User: The target is a cupin type-2 domain-containing protein from Bacteroidota.

Target sequence: MNFKDIHTNEKDLETKILFTPNDGKAIAIRLANQAILKEHITTVPAFLICISGETLYEDEQGKSILLKNGDFTSIEPNVKHWLKAISESHLLLLK

Starting minibinder: SEEEIIEAFKEFFDREELKEFKEGVEAVINKLEKLIKEEGEGDPFLKRALNLLKAILKILEKIEEEEEE

The predicted pose of the binder on its target:
Amino acid sequence: MNFKDIHTNEKDLETKILFTPNDGKAIAIRLANQAILKEHITTVPAFLICISGETLYEDEQGKSILLKNGDFTSIEPNVKHWLKAISESHLLLLK
Amino acid sequence: SEEEIIEAFKEFFDREELKEFKEGVEAVINKLEKLIKEEGEGDPFLKRALNLLKAILKILEKIEEEEEE
């Protein structure tokens, strides 16, 4: 018996493209409590906004920001980044 | 189209989530407007983000109107 039993719920990450202004995208993101999102590098600047909950943004250049309601950060192109939801979170990604 | 955007919101959010999301968007718009005003012309990405958030708020308001009798 392994001590790393994982309580996997239905979906830890849900995303939806809400609309595509010009060639950009406005994407709704829902992260379950403690969900981790790792992404590859974005090639364009993006803007991540926390609408509700608390989510930690970190990147490989050492940036570490806890995002709460109304907080935001830019996502630098070509820099690997990841998210961890400290609580169930809704975010908006604008690129 | 606007109808497709409204449908995307309704598919992703339930009724109570939409209300909470709308309130969150309103709070972010308020904070962003203050930040841009205090920093002058500001970062072009902040202004783009503000414009997109305002567009989102208008969609959420239309959904709310449709839910009222």

All structures and effects on binding discussed here come from computation, not experiment.

What does I5Y+F12E do to the binder?

Reply: Both positions are in helix 1. Ile5 rests on target Phe19, while Phe12 lies across target Glu14, Thr15, Lys16, Ala28, Ile29 and Arg30, with a backbone hydrogen bond to Arg30. The modelled interface deteriorates sharply, leaving no reliable placement for the binder. Trading a broadly packed ring for a charge is a plausible cause, though the tyrosine may contribute.

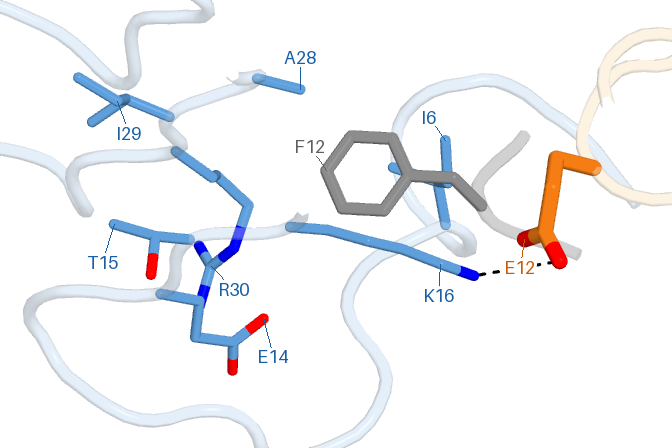
F12E, with the old side chain gray, the new one orange and target residues, including Lys16, Ala28 and Arg30, blue. Throughout, dashed lines are the polar contacts of just the one model drawn; some don't hold up in repeat predictions, and the text doesn't count them.

User: What about F45E+L52A?

Reply: In helix 3, Phe45 touches target Pro45, and Leu52 meets target Phe19, Pro21 and Leu94. This mutant comes out far behind in the prediction, with no dependable docking. Both mutations remove nonpolar surface facing nonpolar partners, so either could be responsible.

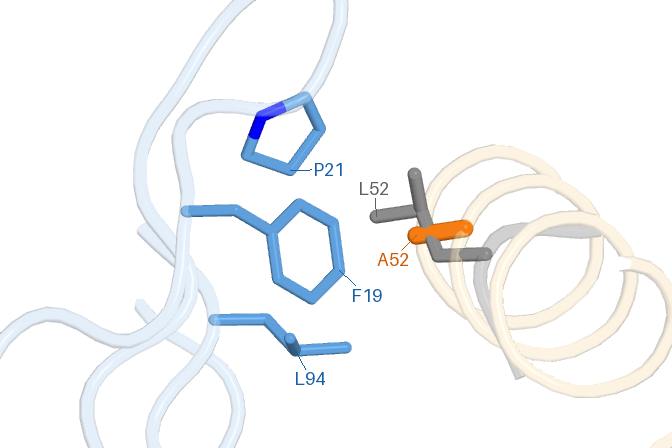
L52A beside target Phe19, Pro21 and Leu94.

User: How does I5L+K31Y fare?

Reply: Ile5 contacts target Phe19. Lys31, in helix 2, lies against target Gly70 and hydrogen-bonds to the backbone of target Asn69. The pair is expected to hurt badly, and the binder's position becomes uncertain. Tyrosine may be unable to mimic the flexible lysine, but the altered branching at position 5 could also matter.

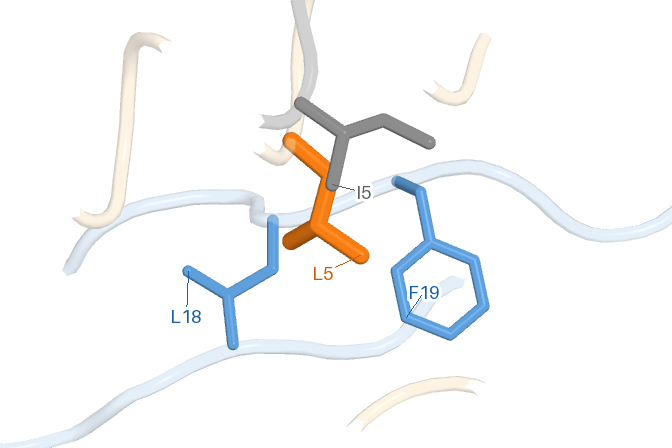
I5L laid onto the baseline's pose, near target Leu18 and Phe19.

User: And L35F?

Reply: Leu35, in helix 2, sits against target Phe72. The prediction is essentially unchanged, so the starting design remains the baseline. The new ring only grazes Phe72, which suggests that placing two aromatic residues near each other does not ensure useful packing.

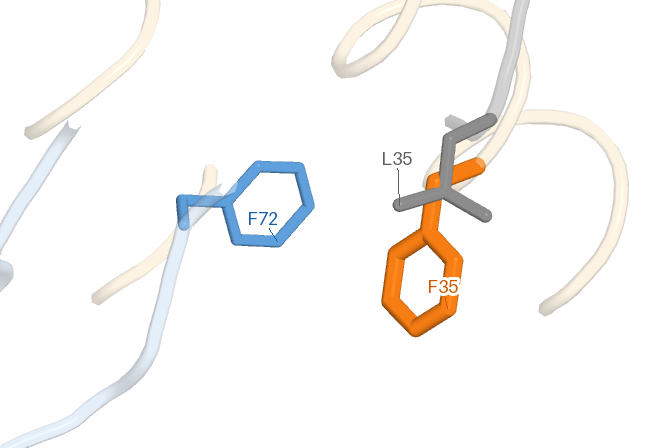
L35F next to target Phe72.

User: What happens with L32I+A49E?

Reply: Leu32 in helix 2 touches target Phe72, and Ala49 in helix 3 touches target Phe47. The mutant underperforms severely in silico, and no convincing complex emerges. Glutamate probably brings too much bulk and charge against an aromatic ring, although its effect cannot be separated from the isoleucine's.

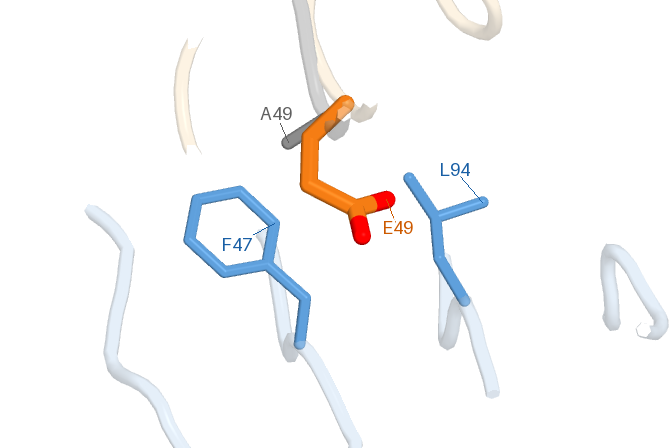
A49E with target Phe47 and Leu94.

User: What does A27L+L35F give?

Reply: Both are in helix 2, where Ala27 only brushes target Asn69 and Leu35 contacts target Phe72. The modelled interface improves, and this mutant becomes the baseline.

Leu27 lies against target Asn69 and Gly70, and Phe35 against Phe72. Elsewhere, binder Phe13, Phe21 and Leu32 gain contacts with target His90, Leu92 and Phe47, respectively, while binder Lys31 loses its hydrogen bond to Asn69. Since L35F alone is neutral, the longer reach of Leu27 likely matters, either by itself or together with Phe35.

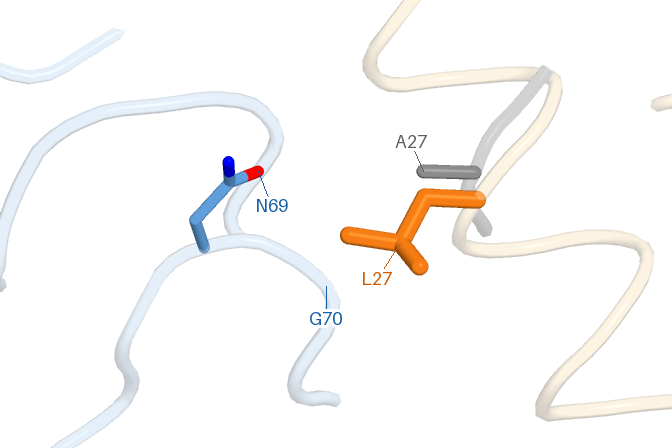
A27L alongside target Asn69 and Gly70.

User: On that baseline, what is the effect of E11P?

Reply: Glu11, in helix 1, forms a salt bridge with target Lys16. The mutation is expected to hurt greatly, and the binder finds no trustworthy position. Proline removes the charge and lacks the backbone amide hydrogen that a helix uses, so it may also disturb the neighbouring binder Phe12.

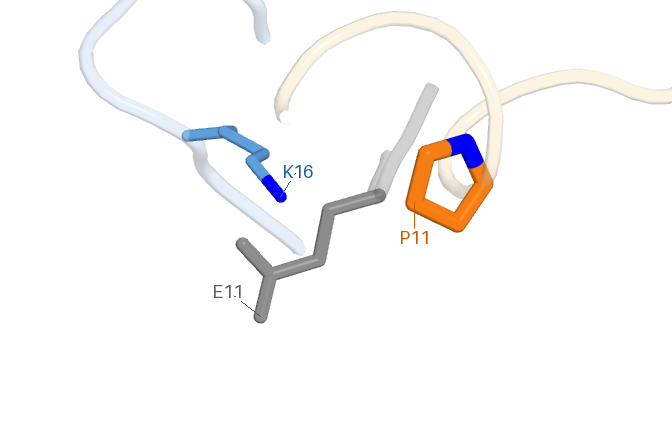
E11P near target Lys16.

User: How about L27A+L52A?

Reply: Leu27 covers target Asn69 and Gly70, and Leu52 reaches target Phe19, Pro21 and Leu94. The prediction puts this mutant far behind the baseline, without a well-defined complex. Shortening both leucines presumably strips packing from two helices at once, but this pair cannot show how much each loss costs.

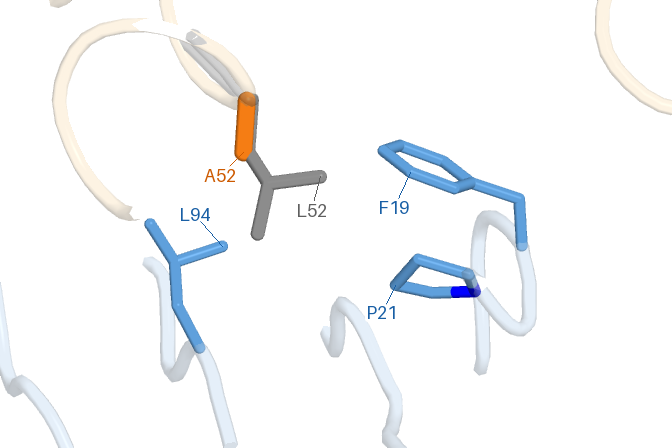
L52A superimposed on the baseline's pose, with target Phe19, Pro21 and Leu94.

User: What comes of A8L+I56V?

Reply: In the baseline, Ala8 of helix 1 touches target Leu18, and Ile56 of helix 3 touches target Phe19 and Leu92. The modelled interface deteriorates heavily, to the point that new contacts cannot be assigned. Leucine may crowd a spot suited to alanine, valine may leave a gap, or both.

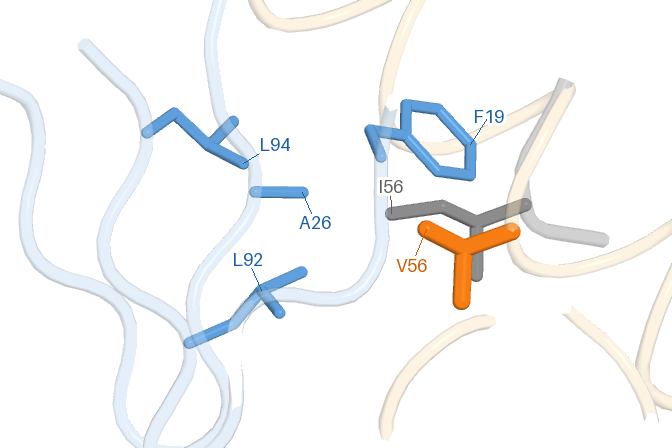
I56V among target Phe19, Ala26, Leu92 and Leu94.

User: And I5A?

Reply: Ile5 leans on target Phe19. The mutant performs about equally in silico and is not carried forward. Ala5 still reaches Phe19, binder Ile59 now joins it there, and binder Ala8 picks up target Lys16. These contacts may offset the smaller side chain, so bulk at position 5 appears dispensable.

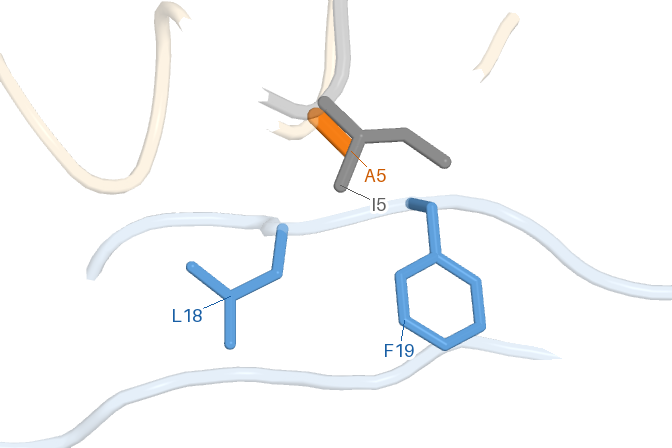
I5A beside target Leu18 and Phe19.

User: What does I56L do?

Reply: Ile56 sits against target Phe19 and Leu92. This mutant comes out behind in the prediction. Leu56 keeps both partners, and binder Ala8 even gains target Lys16, so the contacts do not explain the loss. Isoleucine's branching may simply fit this surface better.

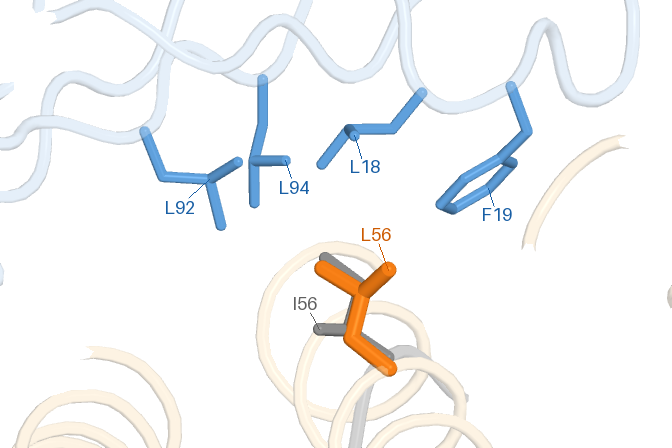
I56L with target Leu18, Phe19, Leu92 and Leu94.

User: How does K31Q compare?

Reply: In the baseline, Lys31 lies along target Gly70 and forms a salt bridge with target Asp71. Glutamine underperforms by a wide margin in silico, leaving the binding mode unresolved. It can donate hydrogen bonds but is shorter and uncharged, so lysine's charge and reach probably count. That would also fit the earlier mutant containing K31Y, although its baseline lacks this salt bridge.

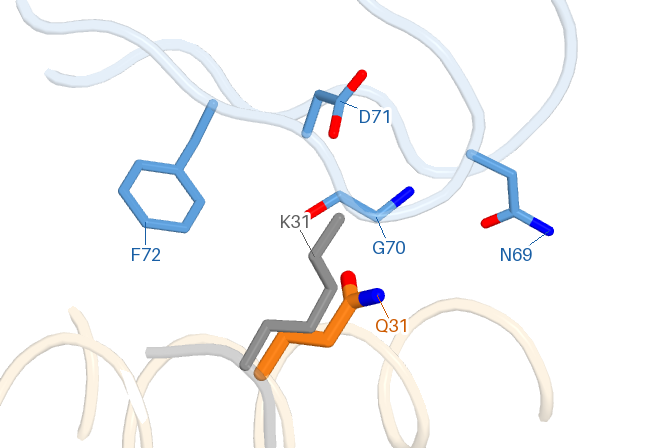
K31Q facing target Asn69, Gly70, Asp71 and Phe72.

User: What about F12H+F13S?

Reply: Phe12 spans two target strands, at Glu14 to Lys16 and Ala28 to Arg30. Phe13, in the following binder loop, touches target Ala28 and His90. Together the mutations are expected to hurt severely, and no credible arrangement is found. Smaller, more polar side chains likely cannot replace this aromatic cover, though neither mutation is tested alone.

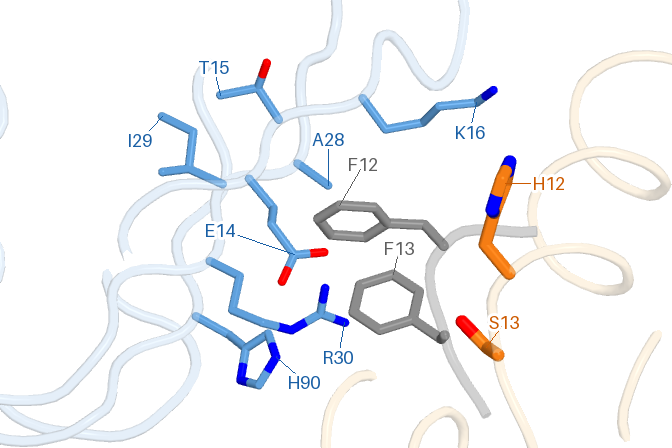
F12H+F13S laid onto the baseline's pose, with target residues including Lys16, Ala28, Arg30 and His90.

User: What is predicted for L53Y?

Reply: Leu53, in helix 3, contacts target Ile49. With tyrosine, the modelled interface deteriorates drastically and the docking is unreliable. A larger, rigid ring with a hydroxyl may not fit this nonpolar spot, or it may upset the packing between the binder's own helices.

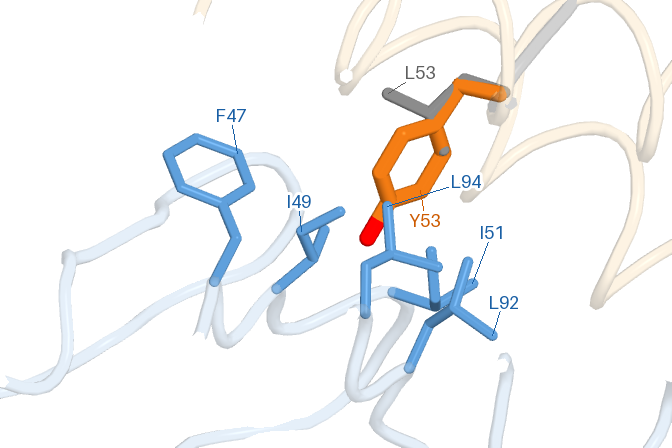
L53Y overlaid on the baseline's pose, near target Phe47, Ile49, Ile51, Leu92 and Leu94.

User: And F21N+I56W?

Reply: Phe21, in helix 2, meets target Ile51 and Leu92, while Ile56 meets target Phe19 and the same Leu92. The pair lands far behind in the prediction, with no clear placement on the target. Asparagine is a poor partner for aliphatic side chains, and tryptophan may be too big where even leucine is unfavourable. Either could account for the result.

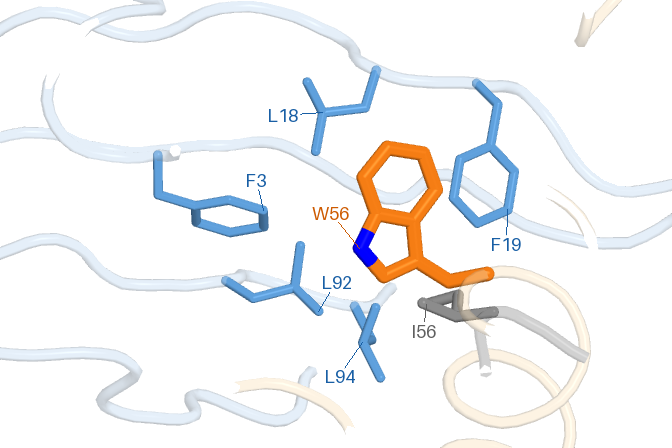
I56W among target Phe3, Leu18, Phe19, Leu92 and Leu94.

User: What does L52A do by itself?

Reply: Leu52 bridges target Phe19, Pro21 and Leu94. The single mutant strongly underperforms in silico, and its position cannot be trusted. A methyl group is probably too short to span those residues. This mutation is therefore enough for a large predicted loss, so the earlier pairs containing it say little about F45E or L27A.

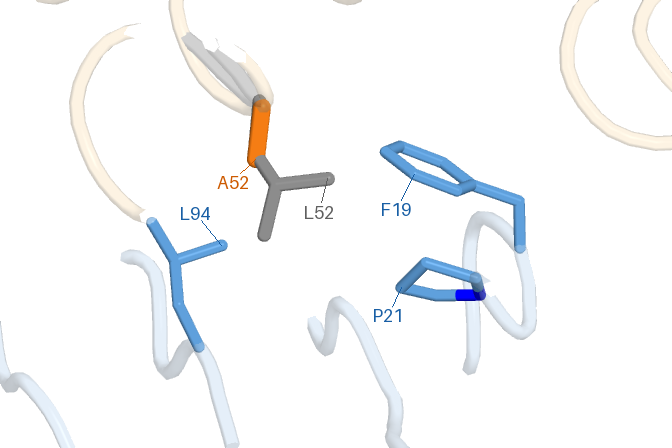
L52A placed on the baseline's pose, against target Phe19, Pro21 and Leu94.

User: How does V28A fare?

Reply: Val28, in helix 2, touches target Ile49 and Gly70. The mutant comes out ahead in the prediction and becomes the baseline, retaining A27L+L35F.

Binder Ala28 keeps Gly70 but gives up Ile49. Meanwhile, binder Phe21 gains target His90, binder Val25 gains target Ile51, and binder Lys31 recovers its hydrogen bond to the backbone of target Asn69. The smaller residue may let helix 2 settle closer, and alanine also favours helices more than valine does.

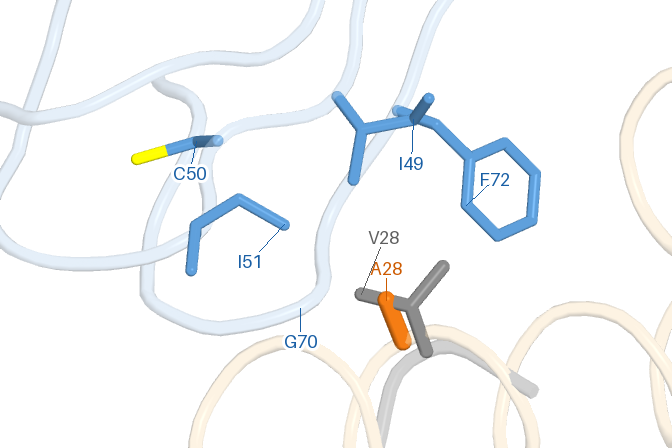
V28A near target Ile49, Cys50, Ile51, Gly70 and Phe72.

User: What does L52A do on this baseline?

Reply: Leu52 again contacts target Phe19, Pro21 and Leu94. The mutation is still expected to hurt, though less dramatically, so leucine stays. Ala52 holds only Leu94, and binder Phe21 loses target Leu92. Better seating of helix 2 may let the complex tolerate the lost packing without making up for it.

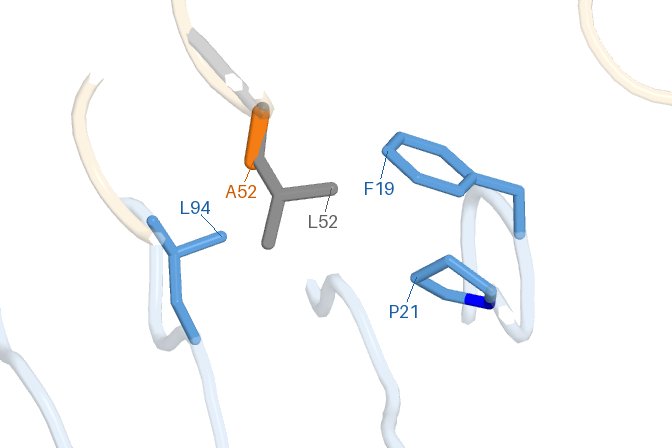
L52A with target Phe19, Pro21 and Leu94.

User: And K58R?

Reply: Lys58, in helix 3, has no consistent contact with the target. The prediction comes out about level, and the baseline is kept. Arginine finds no lasting partner either, as seems reasonable for a charge-preserving swap outside the interface.

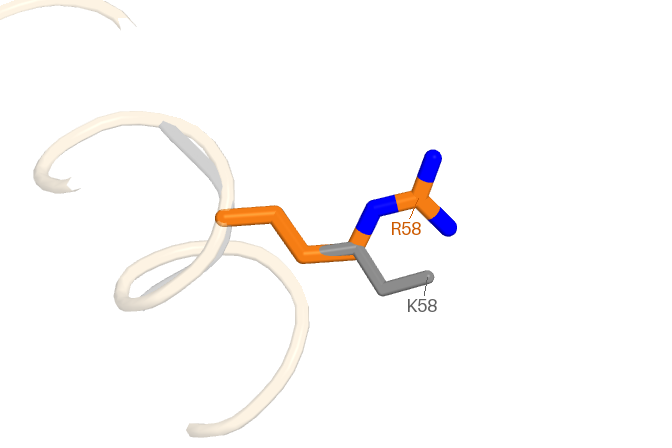
K58R, with no target residue close enough to be drawn.

User: Which design is best overall, and what does this target want from a binder?

Reply: The best carries A27L+V28A+L35F. It far outperforms the starting design in silico, and its interface is predicted with confidence.

Final sequence: SEEEIIEAFKEFFDREELKEFKEGVELAINKLEKFIKEEGEGDPFLKRALNLLKAILKILEKIEEEEEE

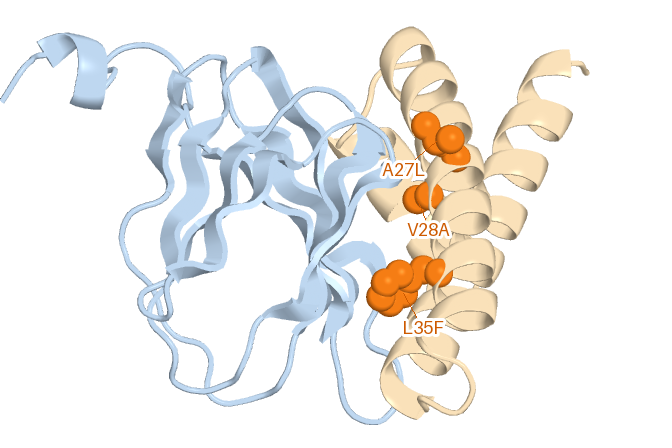
The whole final complex, with the target pale blue, the binder pale orange and the side chains that differ from the start as orange spheres.

The predictions favour a closely fitted nonpolar face laid across the target's strands. On the binder, aromatic Phe12 and Phe13 cover the area around target Ala28, and Phe21 meets target Ile51, His90 and Leu92, though these rings are only changed in double mutants. Single mutants support leucine at 52 and isoleucine at 56, both against target Phe19. Binder Leu32, Phe35, Phe45, Leu46 and Ala49 complete the cover over target Phe47 and Phe72.

Near target Asn69 and Gly70, the favoured binder combination is a longer leucine at 27 beside a small alanine at 28, with lysine at 31 reaching target Asp71. Binder Glu11 and Glu17 supply complementary charges for target Lys16 and Arg30. Position 5 tolerates alanine, and position 58 tolerates arginine.

The predictions argue against shortening binder Leu52, replacing Ile56 even with leucine, neutralising Lys31, or placing proline at 11 or tyrosine at 53. Less directly, the double mutants also warn against putting polar or charged side chains into the nonpolar face.